Biochemist: What is the target, and where does the nanobody sit?

Structural biologist: It is a DUF3293 domain-containing protein from Vibrio. The site is mostly loops, with a helical stretch and a little strand. The structures and binding effects are all computed rather than measured, so they may be mistaken.

Biochemist: Here are the sequences, numbered sequentially rather than by an antibody scheme.

Target: MRKYQINDWLWQAYASTHFVFSLPFPSPEFSIITAWNPQSCRLSYRENRANNEQLCQQFNSYPWAPVLAGDAAFEWVEESFAVAICLELALNLGRKFEQNAIFYVQNETVFLHSCIDSRCDELGVLSERIYVSG

Starting nanobody: QVQLVESGGGLVQAGGSLRLSCAASGSPLSNYSVGWYRQAPGKQRELVAAITYFGAIYYADSVKGRFTLSRDNAKNTVYLQMNSLKPEDTAVYYCNVETGGDYWGQGTQVTVSS

In silico complex, binder last:
């Protein structure tokens, strides 16, 4: 049985992700996680909303806020959460909701972490990953 | 489970064009990430072009500017338009979805004569 690994071209697409926050998230460390499109399979908006409701229930008392995550042109967008939880818990949630990867922000630096294996890439400063139209 | 059938291959002179088709049944192909791969005799299978379920497109350096990947959702088909073909493009071409499985069909043969 072949062990699944994220194809390099798909990983690079994740690494190009940009974000929209309504307000700056007030934690120096937090995760950006979604439950949209599990197993990299596109679902309807209704299904994705239901998945995110289940994910959000796992945040309990941890501070969280909605975040949009999308490609650099924001032509594709997934509704996501910024949540002040440690990396280990974030990875566990990512795996529970069948996500390939999650983002972790530490002291303004964004990291892309695989939920499948130990792969991790530093993506640079969060402010350079904020989507600005026009 | 998505079933994929490749077609559109053939014999063409160098500099010519072909359009390959990857037709799906069972599920909408637009919900998946899809890759085109090729394998020449005695060589490893290699990625040629891919489109993610969210629309990002990748091309191998060897085909950039010559090959164009597109999707027709109404026909549940992904196309690979291959222009300015070279003898080095000769291979069996396969399409595959990004899933947990590793299933490959018969592919479609492309032969480019010099």
């Amino acid at each position: 049985m072949r062990k699944y690994q994220i194809n390099d071209w798909l990983w690079q697409a994740y690494a190009s992700t940009h974000f929209v926050f309504s307000l700056p998230f007030p934690s120096p460390e937090f995760s950006i996680i979604t439950a949209w499109n599990p197993q990299s399979c596109r679902l309807s908006y209704r299904e994705n909303r239901a998945n995110n409701e289940q994910l959000c229930q796992q945040f309990n008392s941890y501070p969280w806020a909605p975040v949009l995550a999308g490609d650099a042109a924001f032509e594709w967008v997934e509704e996501s959460f910024a949540v002040a939880i440690c990396l280990e818990l974030a990875l566990n949630l990512g795996r529970k909701f069948e996500q390939n990867a999650i983002f972790y922000v530490q002291n303004e630096t964004v990291f892309l972490h695989s939920c499948i294996d130990s792969r991790c890439d530093e993506l640079g400063v969060l402010s350079e990953r904020i989507y600005v139209s026009g | 489970q998505v079933q994929l059938v490749e077609s559109g291959g053939g014999l063409v002179q160098a500099g010519g064009s072909l359009r390959l088709s990857c037709a799906a049944s069972g599920s909408p192909l637009s919900n998946y990430s899809v890759g085109w791969y090729r394998q020449a005799p005695g060589k490893q299978r290699e990625l040629v072009a891919a489109i993610t379920y969210f629309g990002a497109i990748y091309y191998a350096d060897s085909v950039k500017g010559r090959f164009t990947l597109s999707r027709d959702n109404a026909k549940n088909t992904v196309y690979l338009q291959m222009n300015s073909l070279k003898p080095e493009d000769t291979a069996v071409y396969y399409c595959n979805v990004e899933t947990g499985g590793d299933y490959w069909g018969q592919g479609t043969q492309v032969t480019v004569s010099s």

The best design so far is our reference. Would the binder substitution Y53T make predicted binding weaker or stronger?

Structural biologist: Weaker, most likely. In CDR2, Y53 lies against target N37, S40 and W76 and hydrogen-bonds to E78. Threonine probably cannot span that surface, and the variant has no reliable pose.

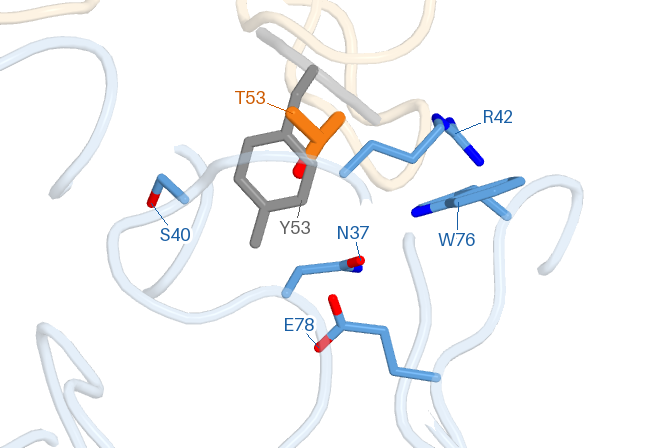
Y53T near target N37, S40, R42, W76 and E78, with the old side chain gray, the new orange and the target's residues blue. Dashes in these pictures mark polar contacts in a single prediction; the text goes by what most predictions agree on, which may be fewer bonds.

Biochemist: Would Y53N hurt the binder's modelled grip?

Structural biologist: Yes, it is predicted to weaken binding. Asparagine can hydrogen-bond but lacks the broad ring, which may be the problem, though its placement is uncertain.

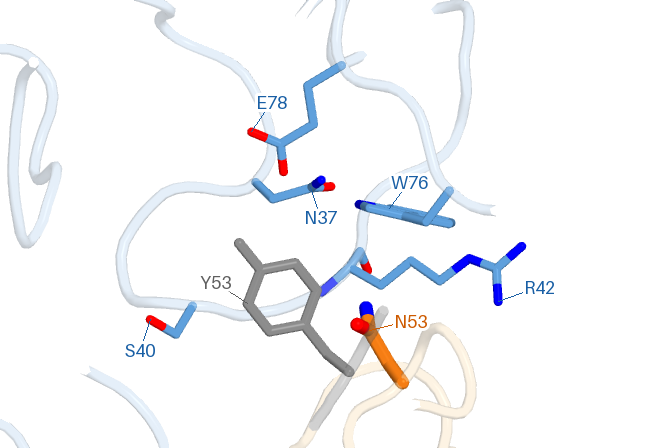
Y53N, laid onto the earlier design's pose, near target N37, S40, W76 and E78.

Biochemist: Does Y53F retain less computed affinity than the reference?

Structural biologist: No, it should retain about the same, so the reference stays. Phenylalanine loses the bond to target E78 but still meets N37, S40 and W76, and adds contact with R42. The ring apparently matters more than the hydroxyl.

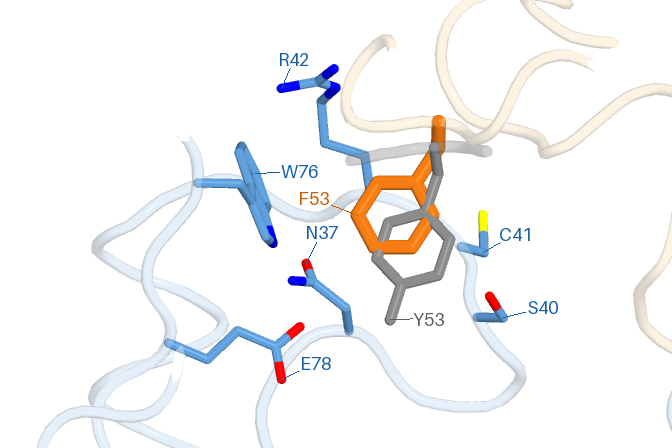
Y53F among target N37, S40, R42, W76 and E78.

Biochemist: Is T52Q, next door, predicted to weaken binding or strengthen it?

Structural biologist: Weaken it, most likely. Binder T52 rests against W9 and L10 on the target's helix. The longer glutamine may not fit, but there is no dependable pose to confirm that.

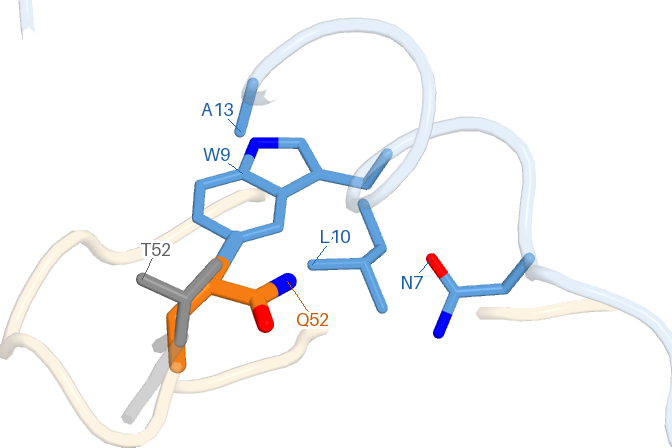
T52Q beside target N7, W9, L10 and A13.

Biochemist: Would A50P loosen the modelled grip?

Structural biologist: Yes, binding is expected to weaken. A50 in CDR2 touches target W9. Proline could distort the binder's strand, although the variant cannot be placed with confidence.

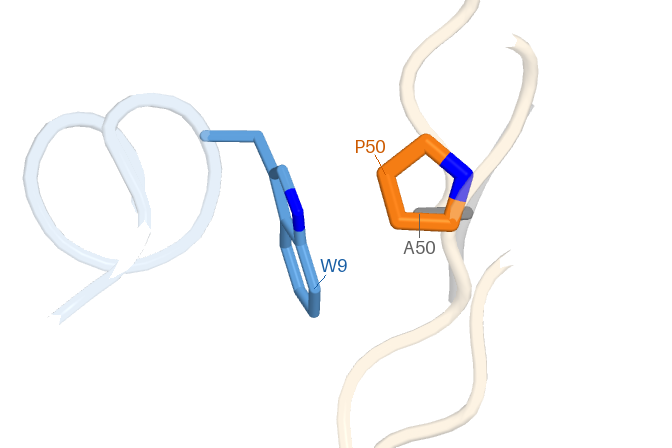
A50P beside target W9.

Biochemist: Does Y53V retain less computed affinity?

Structural biologist: Yes, less is predicted. No clear binding arrangement emerges, but the result suggests that a small hydrophobic side chain cannot replace the ring against target N37, S40 and W76.

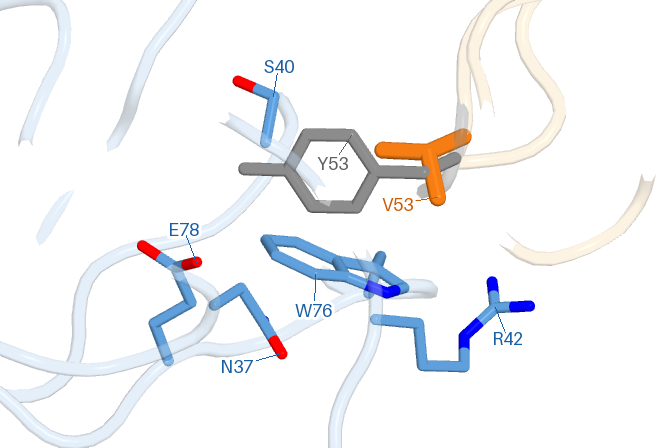
Y53V near target N37, S40, R42, W76 and E78.

Biochemist: Would S33N, in CDR1, make predicted binding weaker or stronger?

Structural biologist: Much stronger, most likely, and it becomes the reference. Asparagine keeps serine's contact with target W9 and adds a hydrogen bond to S40. Its extra reach seems to let it engage helix and loop together. Binder Y53 also gains contact with target R42.

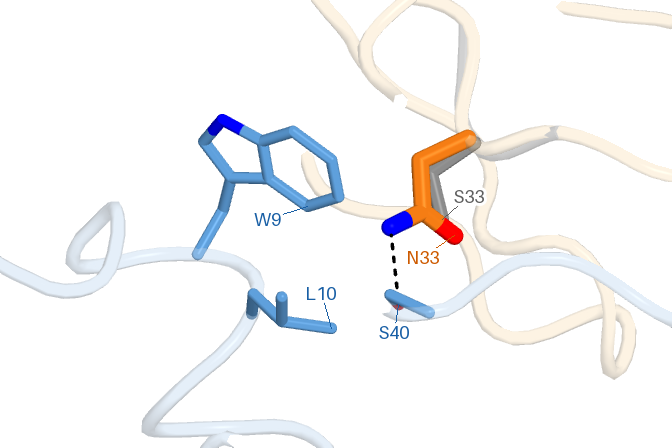
S33N with target W9, L10 and S40.

Biochemist: Would P28I/G100R be expected to hurt the grip?

Structural biologist: No, it should improve it, and both substitutions carry forward. In CDR3, G100 only grazes target Q39. Arginine lies along target Y4, Q39 and E98, hydrogen-bonding to N100 and the backbone of E98 and Q99. Binder position 28 in CDR1 makes no lasting contact either way, so arginine is the likelier contributor, but this step does not separate them.

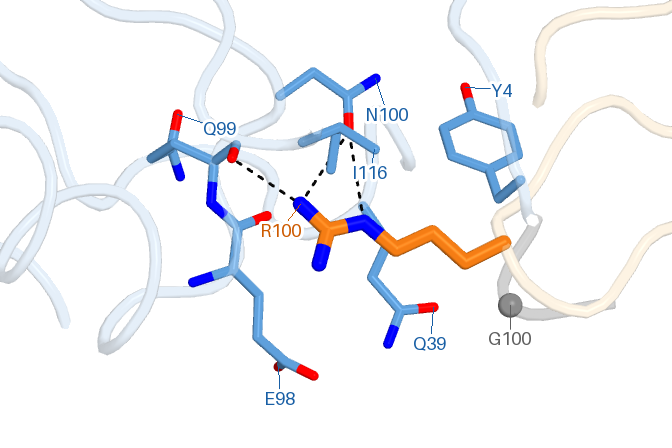
G100R among target Y4, Q39, E98, Q99 and N100.

Biochemist: Does A56V retain less predicted affinity than this new reference?

Structural biologist: Yes, it is computed to retain less. A56 in CDR2 has no stable partner, and valine merely brushes target D71. The contacts do not explain the loss.

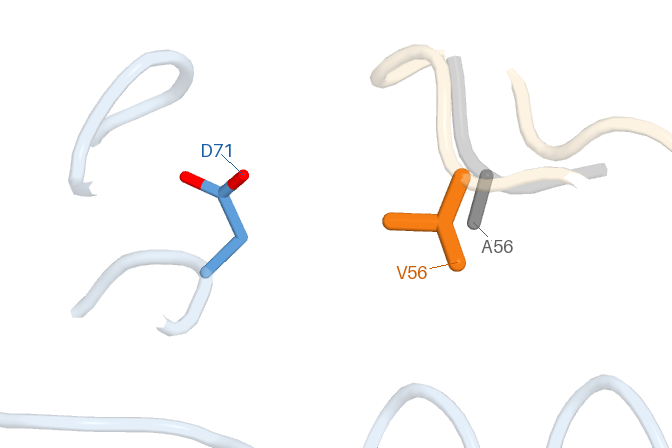
A56V near target D71.

Biochemist: Would modelled binding be weaker or stronger with F54M?

Structural biologist: Weaker, most likely. F54 in CDR2 contacts target A13 and W76, while methionine keeps only W76. A flexible chain probably covers this patch less well than a flat ring.

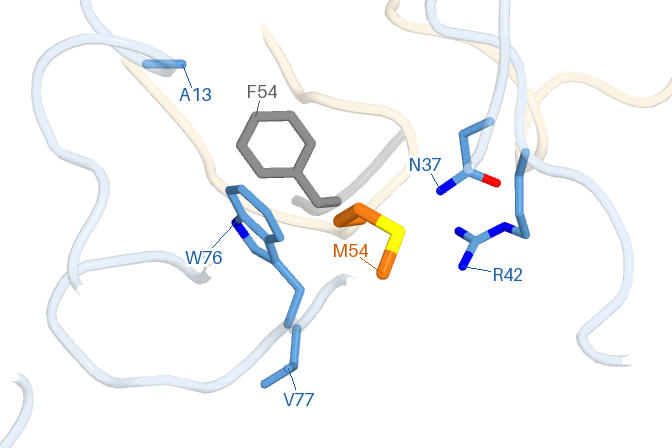
F54M near target A13, N37, R42 and W76.

Biochemist: Would going back with N33S hurt the predicted grip?

Structural biologist: Yes, modelled binding weakens. Serine still touches target W9 but gives up the hydrogen bonds to S40, and binder Y53 loses contacts too. That supports asparagine's role in holding the target loop.

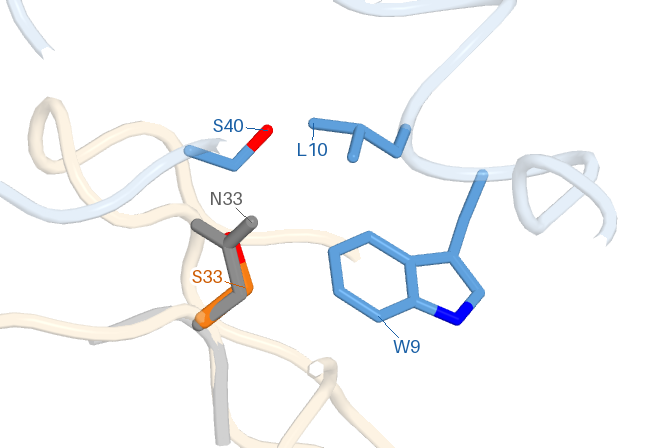
N33S with target W9, L10 and S40.

Biochemist: Does S30R/Y58L retain less computed affinity?

Structural biologist: Yes, less is expected. In CDR1, S30 scarcely meets target R42, and arginine puts a like charge beside it. In CDR2, leucine keeps tyrosine's contact with target W9 but has no ring. Repulsion, poorer packing or both could be responsible.

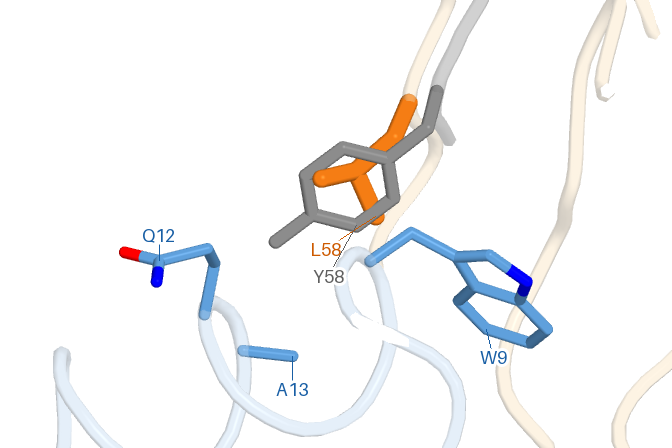
Y58L beside target W9, Q12 and A13.

Biochemist: Is S30E expected to weaken binding or strengthen it?

Structural biologist: Probably neither; predicted binding is roughly equal, and the reference stays. Glutamate turns a glancing contact into a salt bridge with target R42. The cost of shedding water may cancel the attraction.

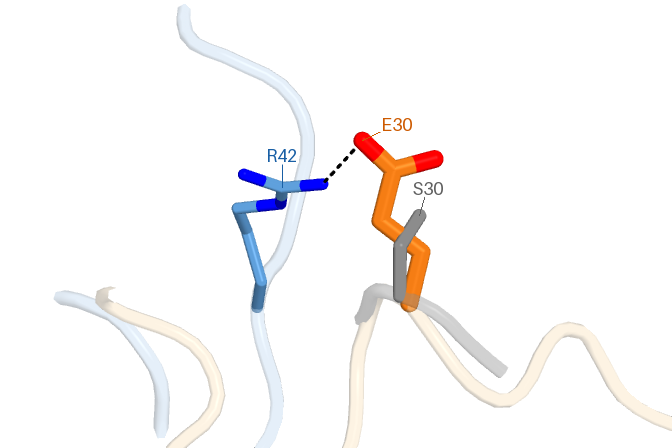
S30E beside target R42.

Biochemist: Would F54W hurt the modelled grip?

Structural biologist: No, it is predicted to improve it, and it joins the reference. Tryptophan keeps target A13 and W76 and also reaches Y14, a contact phenylalanine loses at the P28I/G100R step. The larger ring seems to fill this aromatic patch better.

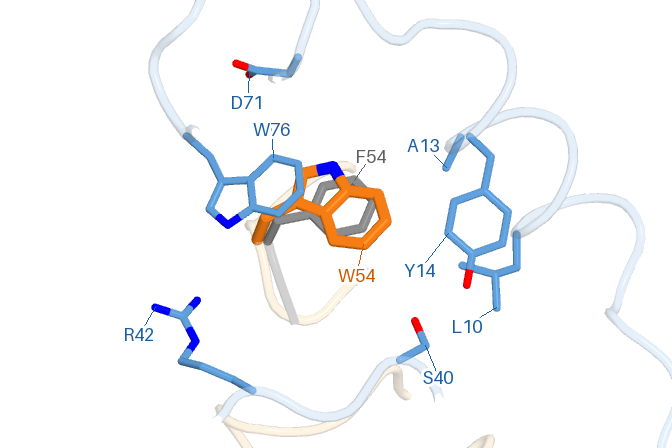
F54W among target L10, A13, Y14 and W76.

Biochemist: Does D102G retain less predicted affinity?

Structural biologist: No, computed affinity is about the same, and D102 stays. Glycine removes this CDR3 residue's salt bridge with target R2, so that pairing appears to add little.

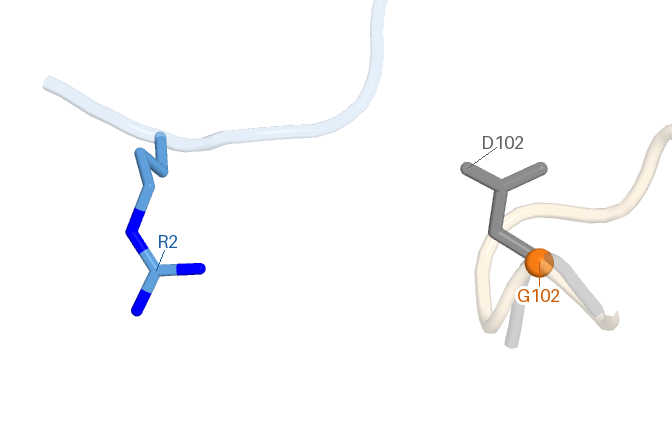
D102G near target R2.

Biochemist: Would A50V/R100I make computed binding weaker or stronger?

Structural biologist: Much weaker, most likely. Isoleucine keeps only target Q39, losing arginine's hydrogen bonds and its packing with target Y4, E98 and I116. Valine still meets target W9, while binder N33 loses its bonds to target S40. The missing arginine network is a plausible cause, but added bulk at position 50 may contribute.

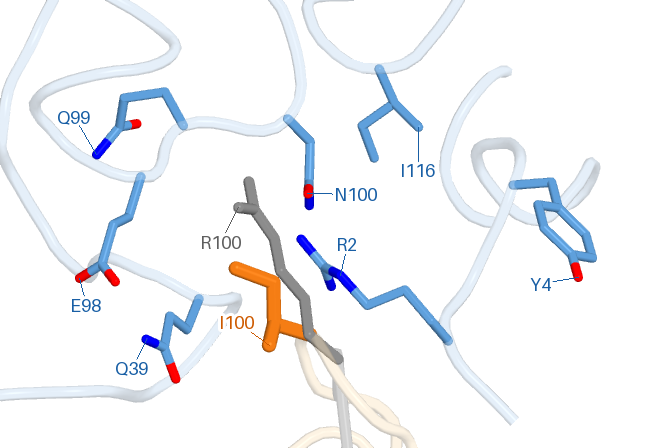
R100I among target Y4, Q39, E98, Q99, N100 and I116.

Biochemist: Would Y53N/Y58I be expected to hurt the grip?

Structural biologist: Yes, predicted binding falls sharply. Asparagine hydrogen-bonds to target S40 and stays against R42, but loses N37, W76 and E78. Isoleucine keeps target W9 and loses A13. Removing both rings probably costs too much packing, though their shares are unresolved.

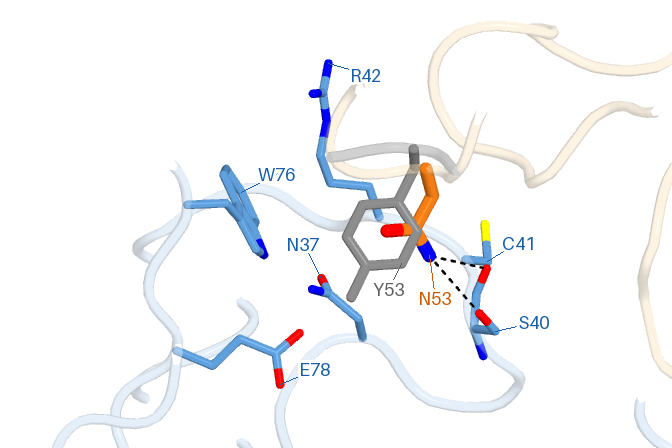
Y53N near target N37, S40, R42, W76 and E78.

Biochemist: Does E98D, in the binder's CDR3, retain less predicted affinity?

Structural biologist: No, it is expected to hold more, and it is kept. Aspartate preserves the packing and hydrogen bond with target Y4, and hydrogen-bonds to N7, which the reference's glutamate only touches. The shorter chain may position the carboxylate better, even though it leaves target W9 and binder R100 loses its bonds to the target backbone.

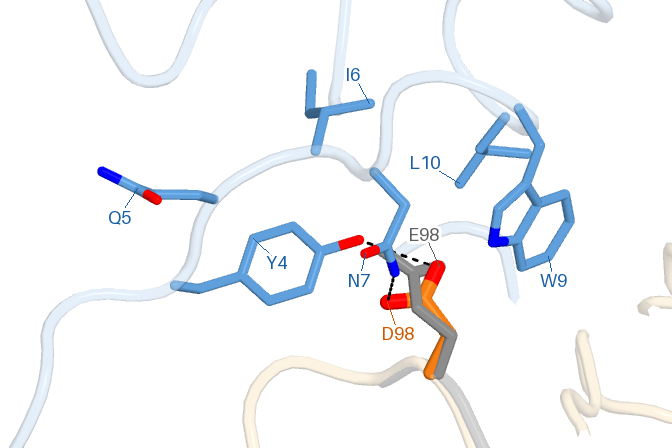
Binder E98D near target Y4, N7, W9 and L10.

Biochemist: Which design comes out best overall?

Structural biologist: The one carrying P28I/S33N/F54W/E98D/G100R. It is predicted to bind far better than the start, with a confidently modelled interface.

Final nanobody: QVQLVESGGGLVQAGGSLRLSCAASGSILSNYNVGWYRQAPGKQRELVAAITYWGAIYYADSVKGRFTLSRDNAKNTVYLQMNSLKPEDTAVYYCNVDTRGDYWGQGTQVTVSS

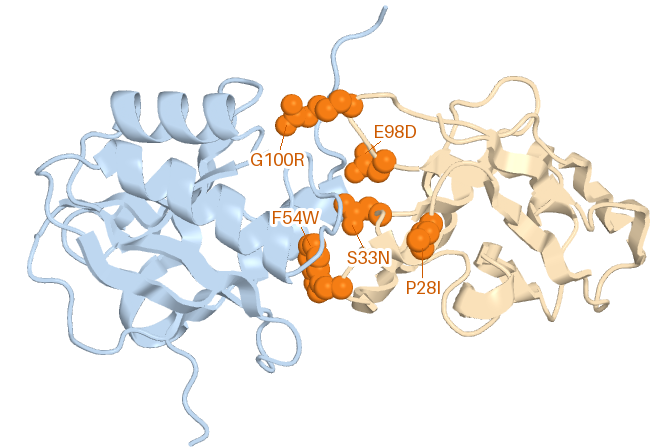
The final complex, with the target pale blue, the binder pale orange and side chains that differ from the start as orange spheres.

Biochemist: So what does this target want from a binder?

Structural biologist: The predictions favor aromatic rings in CDR2: tyrosine or phenylalanine at 53 against target N37, S40, R42 and W76, and tryptophan at 54 against target A13, Y14 and W76. Target W9 is surrounded by binder N33, Y37, L47, A50, T52 and Y58.

They also favor polar side chains of suitable reach: asparagine at 33 for target S40, aspartate at 98 for target Y4 and N7, and probably arginine at 100 for target Y4, Q39 and N100, though that position only changes alongside another.

They disfavor losing the ring at binder position 53 or 54, serine at 33, proline at 50, glutamine at 52 and valine at 56. Arginine at 30, valine at 50 and aliphatic residues at 58 or 100 are suspect only from paired substitutions. Adding a salt bridge to target R42 or removing the one to R2 makes little predicted difference.